# Side-chain swaps in a nanobody against a DUF2442 protein

The target is a DUF2442 domain-containing protein from Gammaproteobacteria.

Target sequence, possibly one domain of the protein: MPTPIKWRVNAVEVVGHLSLLVTFNDGTQGRVTIAPQWLTGVFADLQQPDMFKAVFVEHGAVTWENGLDLDPKSMYDAIAAHGHYNIV

Starting nanobody, numbered sequentially along its chain: QVQLVESGGGLVQAGGSLRLSCAASGRTFGILVMAWFRQAPGKEREFVAAVLLEVFKRYADSVKGRFTISRDNAKNTVFLQMNSLKPEDTAVYYCAAKREPELSPDEGDYDYWGQGTQVTVSS

Structure prediction before any mutation:
């Protein structure tokens, strides 16, 4: 039972413009890139490098203080299948 | 026109779990955001969670860590997994949807609404 859920995120790093390197509990790792069209309204500030870099992991998910959260299972499935996840 | 139908509500003891479902039908192409709101007796309807596509999510602070929103775009269905339920979670839970890609906590930004499903958490 103490085995962590494999598809939850344990680390995140910014590796480029709107691009993250995400590491999951089972060691799976991949690049996630977000098309800017999805960062609108109160989330448009995340297109600024300083705001994007303020990313962290909370409850096994990639999170920003402004309340945006990325679904870990969706990222895990894409990265496990294709090595990356381009959210276009 | 879009119709939203919630299900899965009921009576549960504090600390328990429930899973709500909402199925969308009709002209569902172009619906980008689905969300859950709730309204307790005598209170204003409040935001619970929203999902854009399947990957971008937002939660009210009061449910973060306890509730999980998920969406199956192929079936036009959104779910709310509610864990560690408290009596203050007692409310009618409403499914909502819109075509704009903003994860908005404001009920006025949503175009389509279900009729709600009752969740009652007993102490």
């Amino acid at each position: 039972m103490p085995t962590p859920i494999k598809w939850r995120v344990n680390a995140v790093e910014v590796v480029g413009h709107l691009s993250l390197l995400v590491t999951f509990n089972d060691g799976t790792q991949g690049r996630v890139t977000i098309a800017p069209q999805w960062l609108t309204g109160v989330f448009a500030d995340l297109q600024q490098p300083d705001m994007f870099k303020a990313v962290f992991v909370e409850h096994g998910a990639v999170t920003w203080e402004n309340g945006l959260d990325l679904d870990p299972k969706s990222m895990y499935d894409a990265i496990a299948a294709h090595g990356h996840y381009n959210i276009v | 026109q879009v119709q939203l139908v919630e299900s899965g509500g009921g009576l549960v003891q504090a600390g328990g779990s429930l899973r709500l479902s909402c199925a969308a039908s009709g002209r569902t192409f172009g619906i980008l955001v689905m969300a859950w709101f709730r309204q307790a007796p005598g209170k204003e309807r409040e935001f619970v969670a929203a999902v854009l596509l399947e990957v971008f999510k937002r939660y009210a602070d009061s449910v973060k860590g306890r509730f999980t929103i998920s969406r199956d775009n192929a079936k036009n269905t959104v779910f709310l997994q509610m864990n560690s339920l408290k009596p203050e979670d007692t409310a009618v839970y409403y499914c909502a949807a819109k075509r704009e890609p903003e994860l908005s906590p404001d009920e006025g930004d949503y175009d389509y609404w279900g009729q709600g499903t009752q969740v009652t958490v007993s102490s």

All structures and binding changes described here come from a computational model, and none has been measured.

## V55A/K57P

The V55A/K57P mutant is predicted to bind much worse than the starting nanobody. In the parent sequence, these CDR2 residues form backbone hydrogen bonds with the target, V55 to D71 and K57 to D69. V55 also rests against target L70, S74 and I87. The mutant has no reliable placement, so explanations are inferences: alanine offers less hydrophobic surface, and proline, with its rigid ring and missing amide hydrogen, may disrupt the backbone pairing.

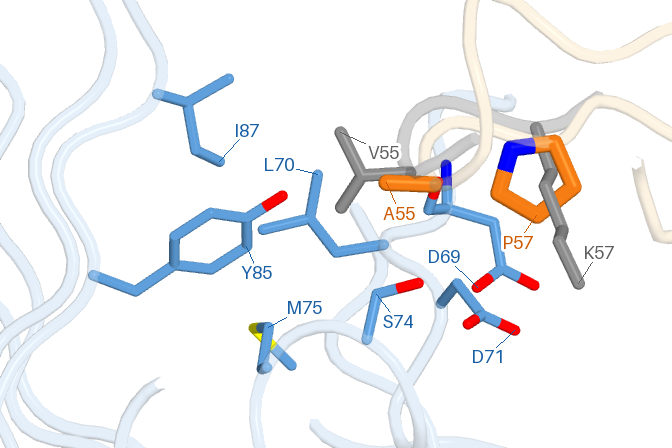
V55A/K57P overlaid on the parent's pose near target D69, D71 and I87, with old side chains gray, new ones orange and target residues blue. Here and below, any dashes link polar atoms that lie close in one sampled model; the text goes by what most predictions agree on, which may be fewer bonds.

## V55K/K57H/R58M

Predicted binding is also far worse with V55K/K57H/R58M, and the complex is too uncertain to read. The swaps put a charge where V55 meets a largely nonpolar patch, remove K57's salt bridge to target D71, and change R58, which lies against target F43. Burying lysine is usually costly, but any of the three could contribute.

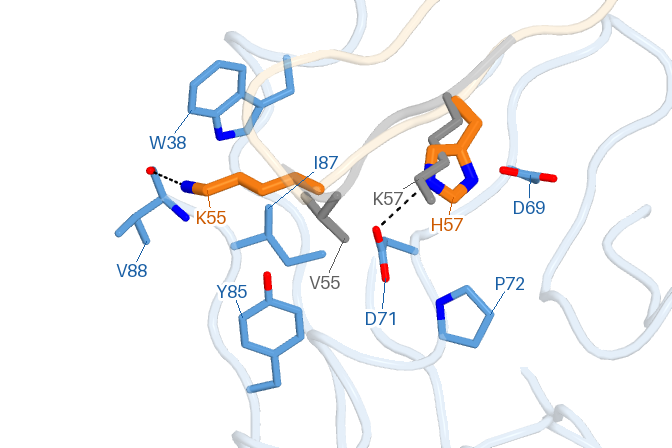
V55K and K57H beside target D69, D71, Y85 and I87.

## L53E/F56V/K57R

This CDR2 mutant, L53E/F56V/K57R, is expected to bind much worse. In the parent sequence, L53 leans on target W38, while F56 sits among target I34, W38, L68, L70 and I87. No dependable pose emerges. Arginine preserves the charge at 57, so likelier problems are an acid beside tryptophan and a valine too short for the hydrophobic pocket.

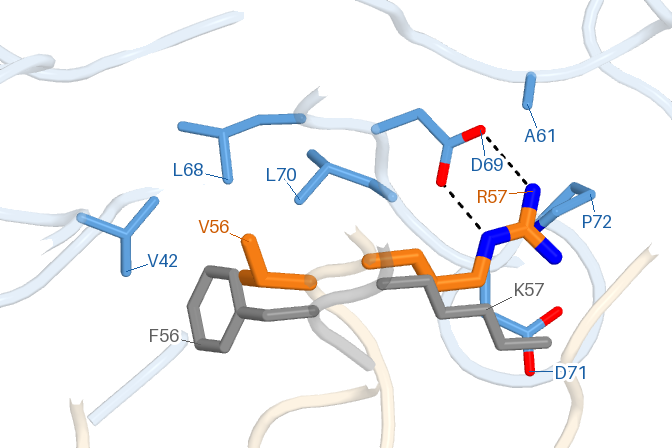
K57R and F56V near target L68, D69, L70 and D71.

## F56V/R58V

With F56V/R58V, the model again predicts far worse binding and cannot settle on an arrangement. Both swaps shorten side chains that touch the target, F56 in the pocket and R58 at target F43. F56V has now appeared in two poor mutants, which fits an underfilled pocket without proving it.

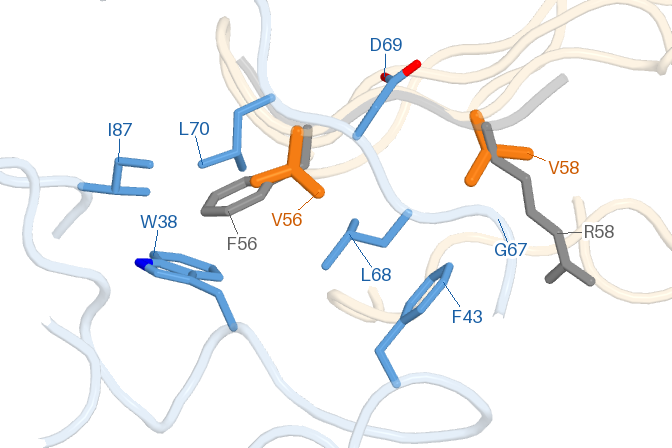
F56V/R58V with target W38, F43, L68 and L70.

## R58T/P101G

R58T/P101G is predicted to bind much better and becomes the parent sequence. In CDR2, T58 keeps arginine's contact with target F43 and adds a hydrogen bond to the backbone of target G67. Threonine suits such a spot, carrying both a methyl group and a hydroxyl.

In CDR3, P101 lay against target W38, whereas G101 only grazes W38 and T40. The neighboring binder residue E102 now reaches target G41, perhaps because glycine lets the loop relax. The gain belongs to the pair, as neither swap is tested alone.

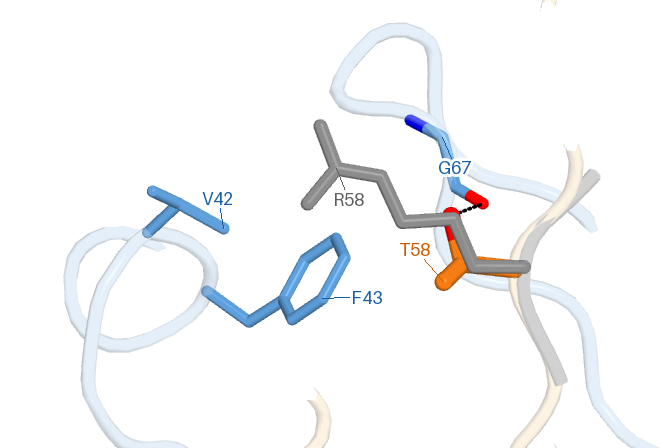
R58T beside target V42, F43 and G67.

## E54Y/V55G

Applied to the new parent sequence, E54Y/V55G gives much worse predicted binding. The parent's E54 hydrogen bonds through its backbone to target S74, and V55 now nestles against target L70, Y85 and I87. The mutant cannot be placed with confidence. Glycine erases valine's side chain and loosens the backbone, while a bulky tyrosine next door may be hard to accommodate.

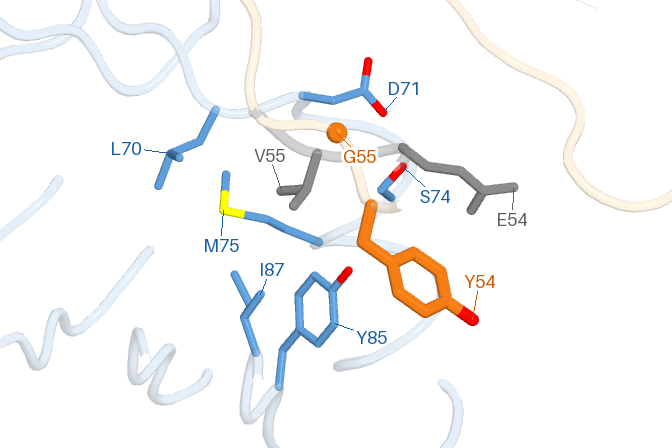
V55G/E54Y overlaid on the parent's pose near target L70, S74, Y85 and I87.

## L53I/L103A

The L53I/L103A mutant is predicted to bind worse. I53 still touches target W38, and A103 in CDR3 still touches target F43, but their neighbors shift. Binder L52 and F56 pick up F43, while V55 loses target I87, F56 loses target L68, and T58 loses F43. The smaller alanine or the differently branched isoleucine may let the interface settle less snugly.

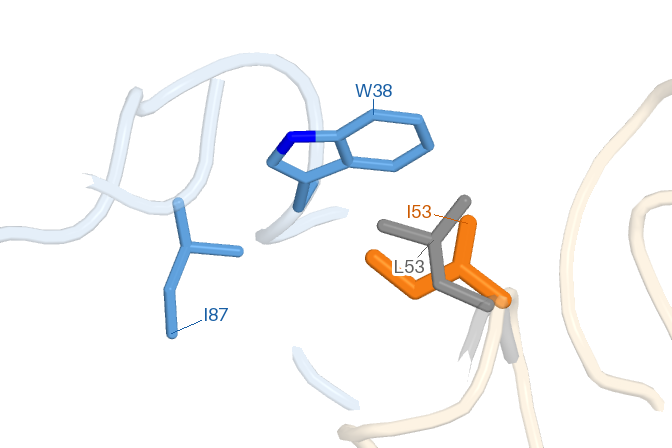
L53I beside target W38 and I87.

## E54N/F56Y/Y59F

For E54N/F56Y/Y59F, the prediction is far worse binding, with no trustworthy pose. Y59 only brushes target G67 and D69 in the parent sequence, and E54's bond to target S74 uses its backbone. That makes F56Y a plausible cause, since it brings a hydroxyl into a hydrophobic pocket, though the other swaps cannot be excluded.

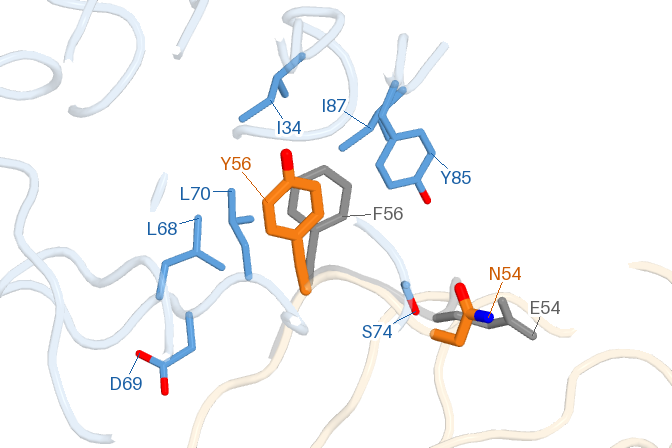
F56Y and E54N overlaid on the parent's pose near target I34, L68, L70 and S74.

## L53D

On its own, L53D is predicted to bind much worse, and the model loses a clear placement for the nanobody. Leucine offers a nonpolar surface to target W38. Aspartate is short, charged and costly to strip of water. Together with the earlier mutant containing L53E, this suggests that position 53 needs a hydrophobic side chain.

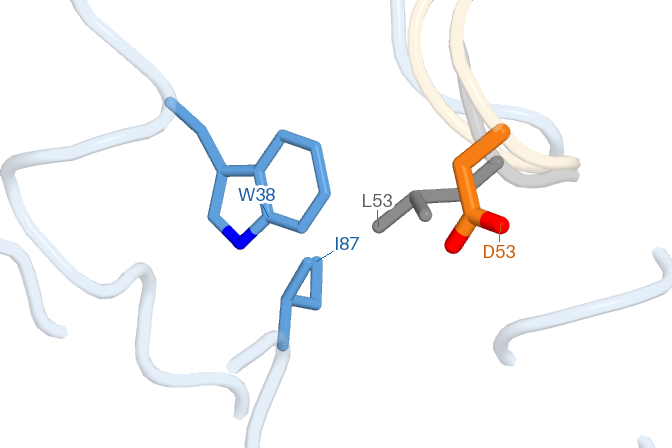
L53D beside target W38 and I87.

## L53I/T58V/L103M

L53I/T58V/L103M is expected to bind about as well as the parent sequence, which is retained. I53 stays against target W38, and V58 and M103 both meet target F43. Valine cannot make threonine's hydrogen bond to target G67. Elsewhere, binder V55 loses target Y85, and binder E102 exchanges its packing against target G41 for a hydrogen bond to that residue's backbone.

The G67 bond thus appears dispensable in this combination. Since L53I is tolerated here, the earlier loss with L53I/L103A may owe more to alanine.

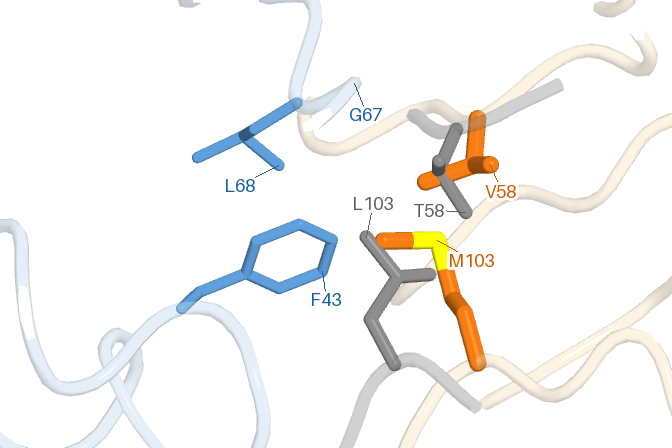
T58V and L103M around target F43, G67 and L68.

## L52R/Y59R/E102L

The model predicts much worse binding for L52R/Y59R/E102L and offers no firm pose. Arginine replaces both a leucine resting on target W38 and the lightly engaged Y59, while leucine replaces the glutamate beside target G41. A long, charged side chain may fit poorly at 52, but the effects cannot be separated.

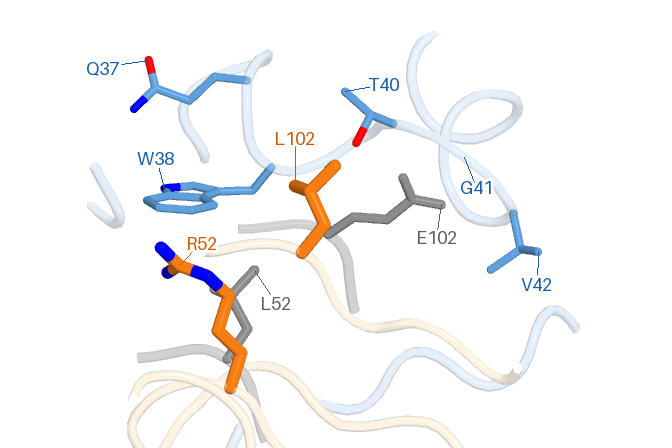
E102L and L52R near target W38, T40 and G41.

## F56W/Y59K

F56W/Y59K is likewise computed to bind far worse, leaving the complex poorly defined. Tryptophan is hydrophobic but may be too large for the space that F56 occupies between target I34, W38, L68, L70 and I87. Lysine at 59 could also matter, as losing an aromatic ring can affect the nanobody's own structure.

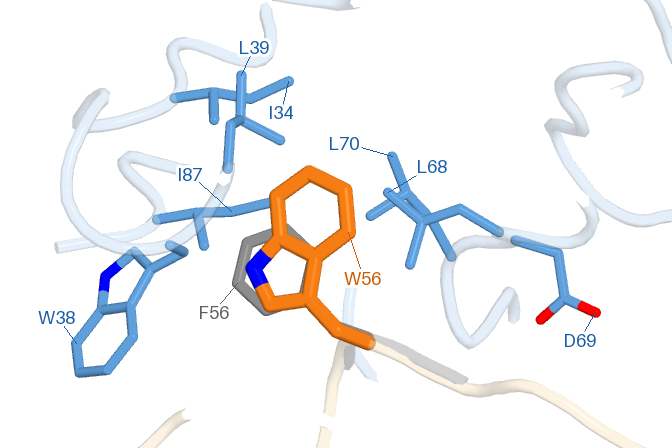
F56W among target I34, W38, L68, L70 and I87.

## K57L

The single swap K57L is predicted to bind better and is carried into the parent sequence. Leucine gives up the salt bridge to target D71 but preserves the backbone hydrogen bond to target D69, and its side chain lies against both aspartates. Binder V55 also gains contact with target S74.

Acidic neighbors do not always call for a basic partner. An exposed salt bridge competes with water and restrains a flexible lysine, so it may be worth less here than leucine's close fit.

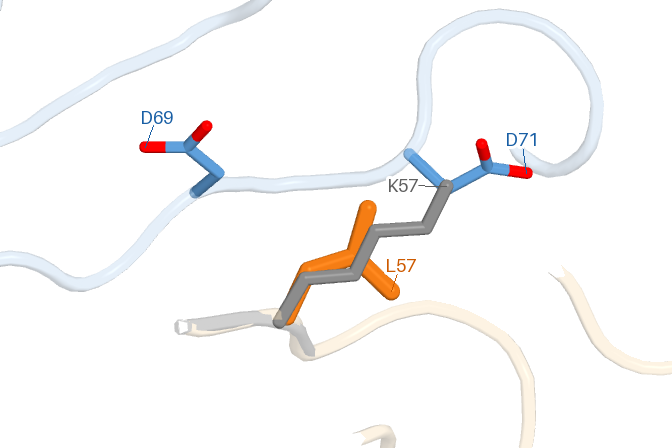
K57L beside target D69 and D71.

## F56L

F56L leaves predicted binding essentially unchanged and is not adopted. Leucine keeps contact with target W38, L68 and I87 but no longer reaches I34 or L70. The pocket apparently does not require an aromatic ring. Leucine extends farther than valine and is less bulky than tryptophan, which may explain why it is tolerated.

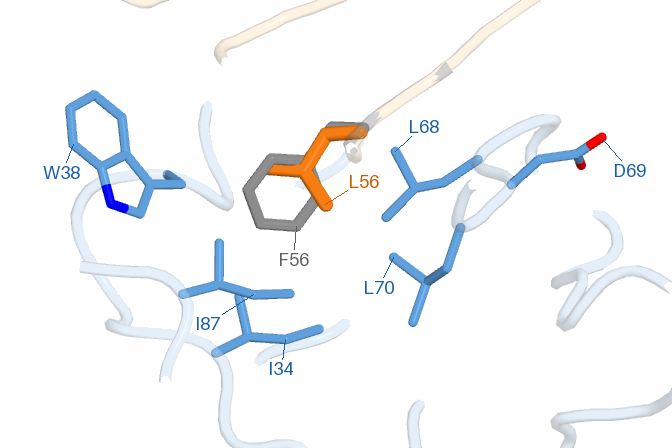
F56L among target I34, W38, L68, L70 and I87.

## L32Y

With L32Y in CDR1, the nanobody is predicted to bind about the same, so the parent sequence stands. Leucine hardly reaches target W38, whereas the larger tyrosine settles against it. An added contact does not necessarily bring a net gain.

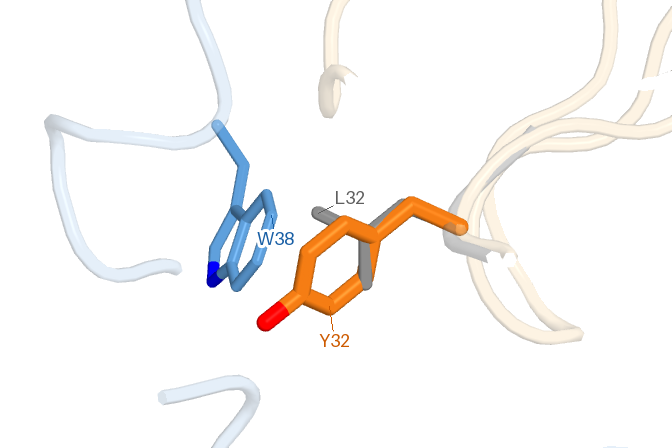
L32Y beside target W38.

## F29S/L32Y/F56L

The combination F29S/L32Y/F56L is predicted to bind better, and all three swaps enter the parent sequence. Y32 again meets target W38, and L56 again contacts target W38, L68 and I87. In CDR1, neither F29 nor S29 touches the target consistently. Farther along the binder, E102 gains both packing and a hydrogen bond with target T40.

L32Y and F56L are each neutral alone, so the gain may come from their pairing, from an indirect effect of F29S on loop shape, or from both. The contacts do not settle this.

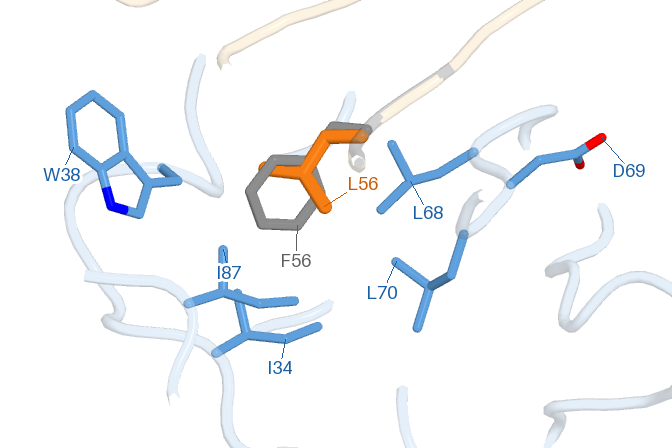
F56L, one of the three swaps, among target W38, L68 and I87.

## L52Y/L57P

Predicted binding becomes far worse with L52Y/L57P, and no convincing pose is found. Tyrosine adds bulk where L52 meets target W38, a residue already flanked by binder Y32, L53 and L56. Proline may break the backbone pairing with target D69. Both mutants with proline at 57 fare badly, although each carries another swap.

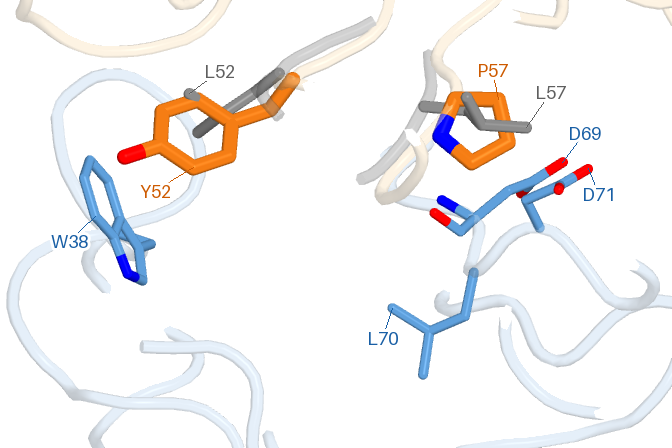
L57P/L52Y overlaid on the parent's pose near target W38, D69 and D71.

## V55K/Y59R/G101Y

V55K/Y59R/G101Y is expected to bind much worse, and its placement is unresolved. In the parent sequence, V55 fits against target S74, Y85 and I87, Y59 now rests on target D69, and G101 skims target Q37, W38 and T40. Lysine may be unwelcome in valine's niche, arginine removes the ring beside D69, and tyrosine may crowd the space around glycine.

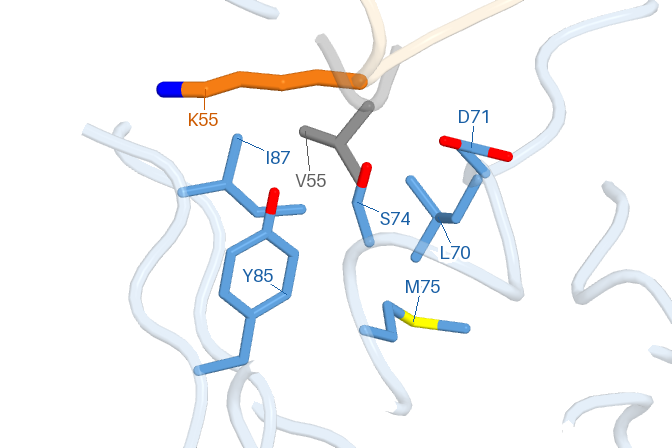
V55K near target L70, S74, Y85 and I87.

## Y32F/G101N/L103W

The Y32F/G101N/L103W mutant is predicted to bind far worse. It keeps a readable pose, with F32 and N101 against target W38 and W103 against target F43. Binder V55 gains packing with target D71, while binder E102 loses its hydrogen bond to target T40. These modest changes do not account for so large a drop, though larger side chains at 101 and 103 might strain CDR3.

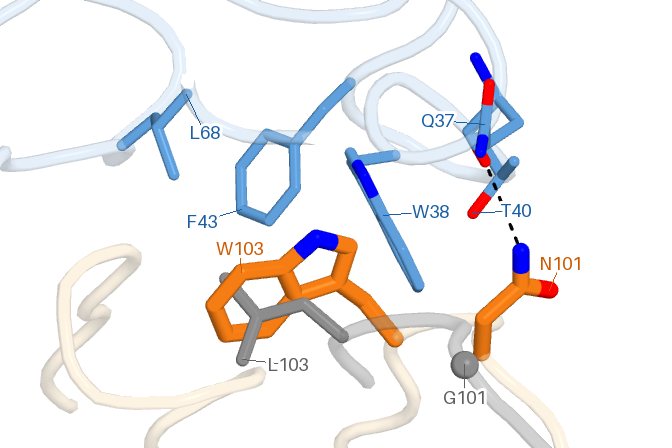
L103W and G101N near target W38, T40 and F43.

## What this target wants from a binder

The best design carries F29S/L32Y/F56L/K57L/R58T/P101G. It has a confidently modelled interface and is predicted to bind much better than the starting nanobody.

Final sequence: QVQLVESGGGLVQAGGSLRLSCAASGRTSGIYVMAWFRQAPGKEREFVAAVLLEVLLTYADSVKGRFTISRDNAKNTVFLQMNSLKPEDTAVYYCAAKREGELSPDEGDYDYWGQGTQVTVSS

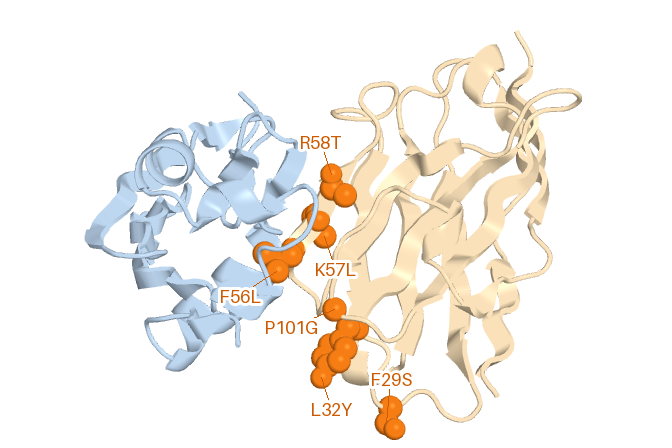
The whole final complex, with the target pale blue, the binder pale orange and side chains that differ from the start as orange spheres.

The predictions favor an interface built on CDR2, with binder positions 55 and 57 hydrogen bonding backbone to backbone with target D71 and D69. Valine suits 55, against target Y85 and I87, and leucine outperforms lysine at 57. Position 56 accepts leucine or phenylalanine in the hydrophobic pocket.

Around target W38, the model favors nonpolar side chains at binder 52 and 53, with room for tyrosine at 32. Target F43 is well served by threonine or valine at binder 58 and leucine or methionine at 103. The best design also has glycine at 101, beside an E102 that reaches target T40 and G41. Its E54 hydrogen bonds to target S74 and Y85, its Y59 rests on target D69, and its framework K64 forms salt bridges with target E58 and D69.

The clearest thing to avoid is aspartate at binder 53. Other warnings come only from combined swaps: proline at 57, lysine or very small residues at 55, valine, tyrosine or tryptophan at 56, arginine or tyrosine at 52, basic residues at 59, added bulk at 101, and alanine or tryptophan at 103. Overall, the predictions favor intact backbone pairing surrounded by closely fitting, mostly medium-sized hydrophobic side chains.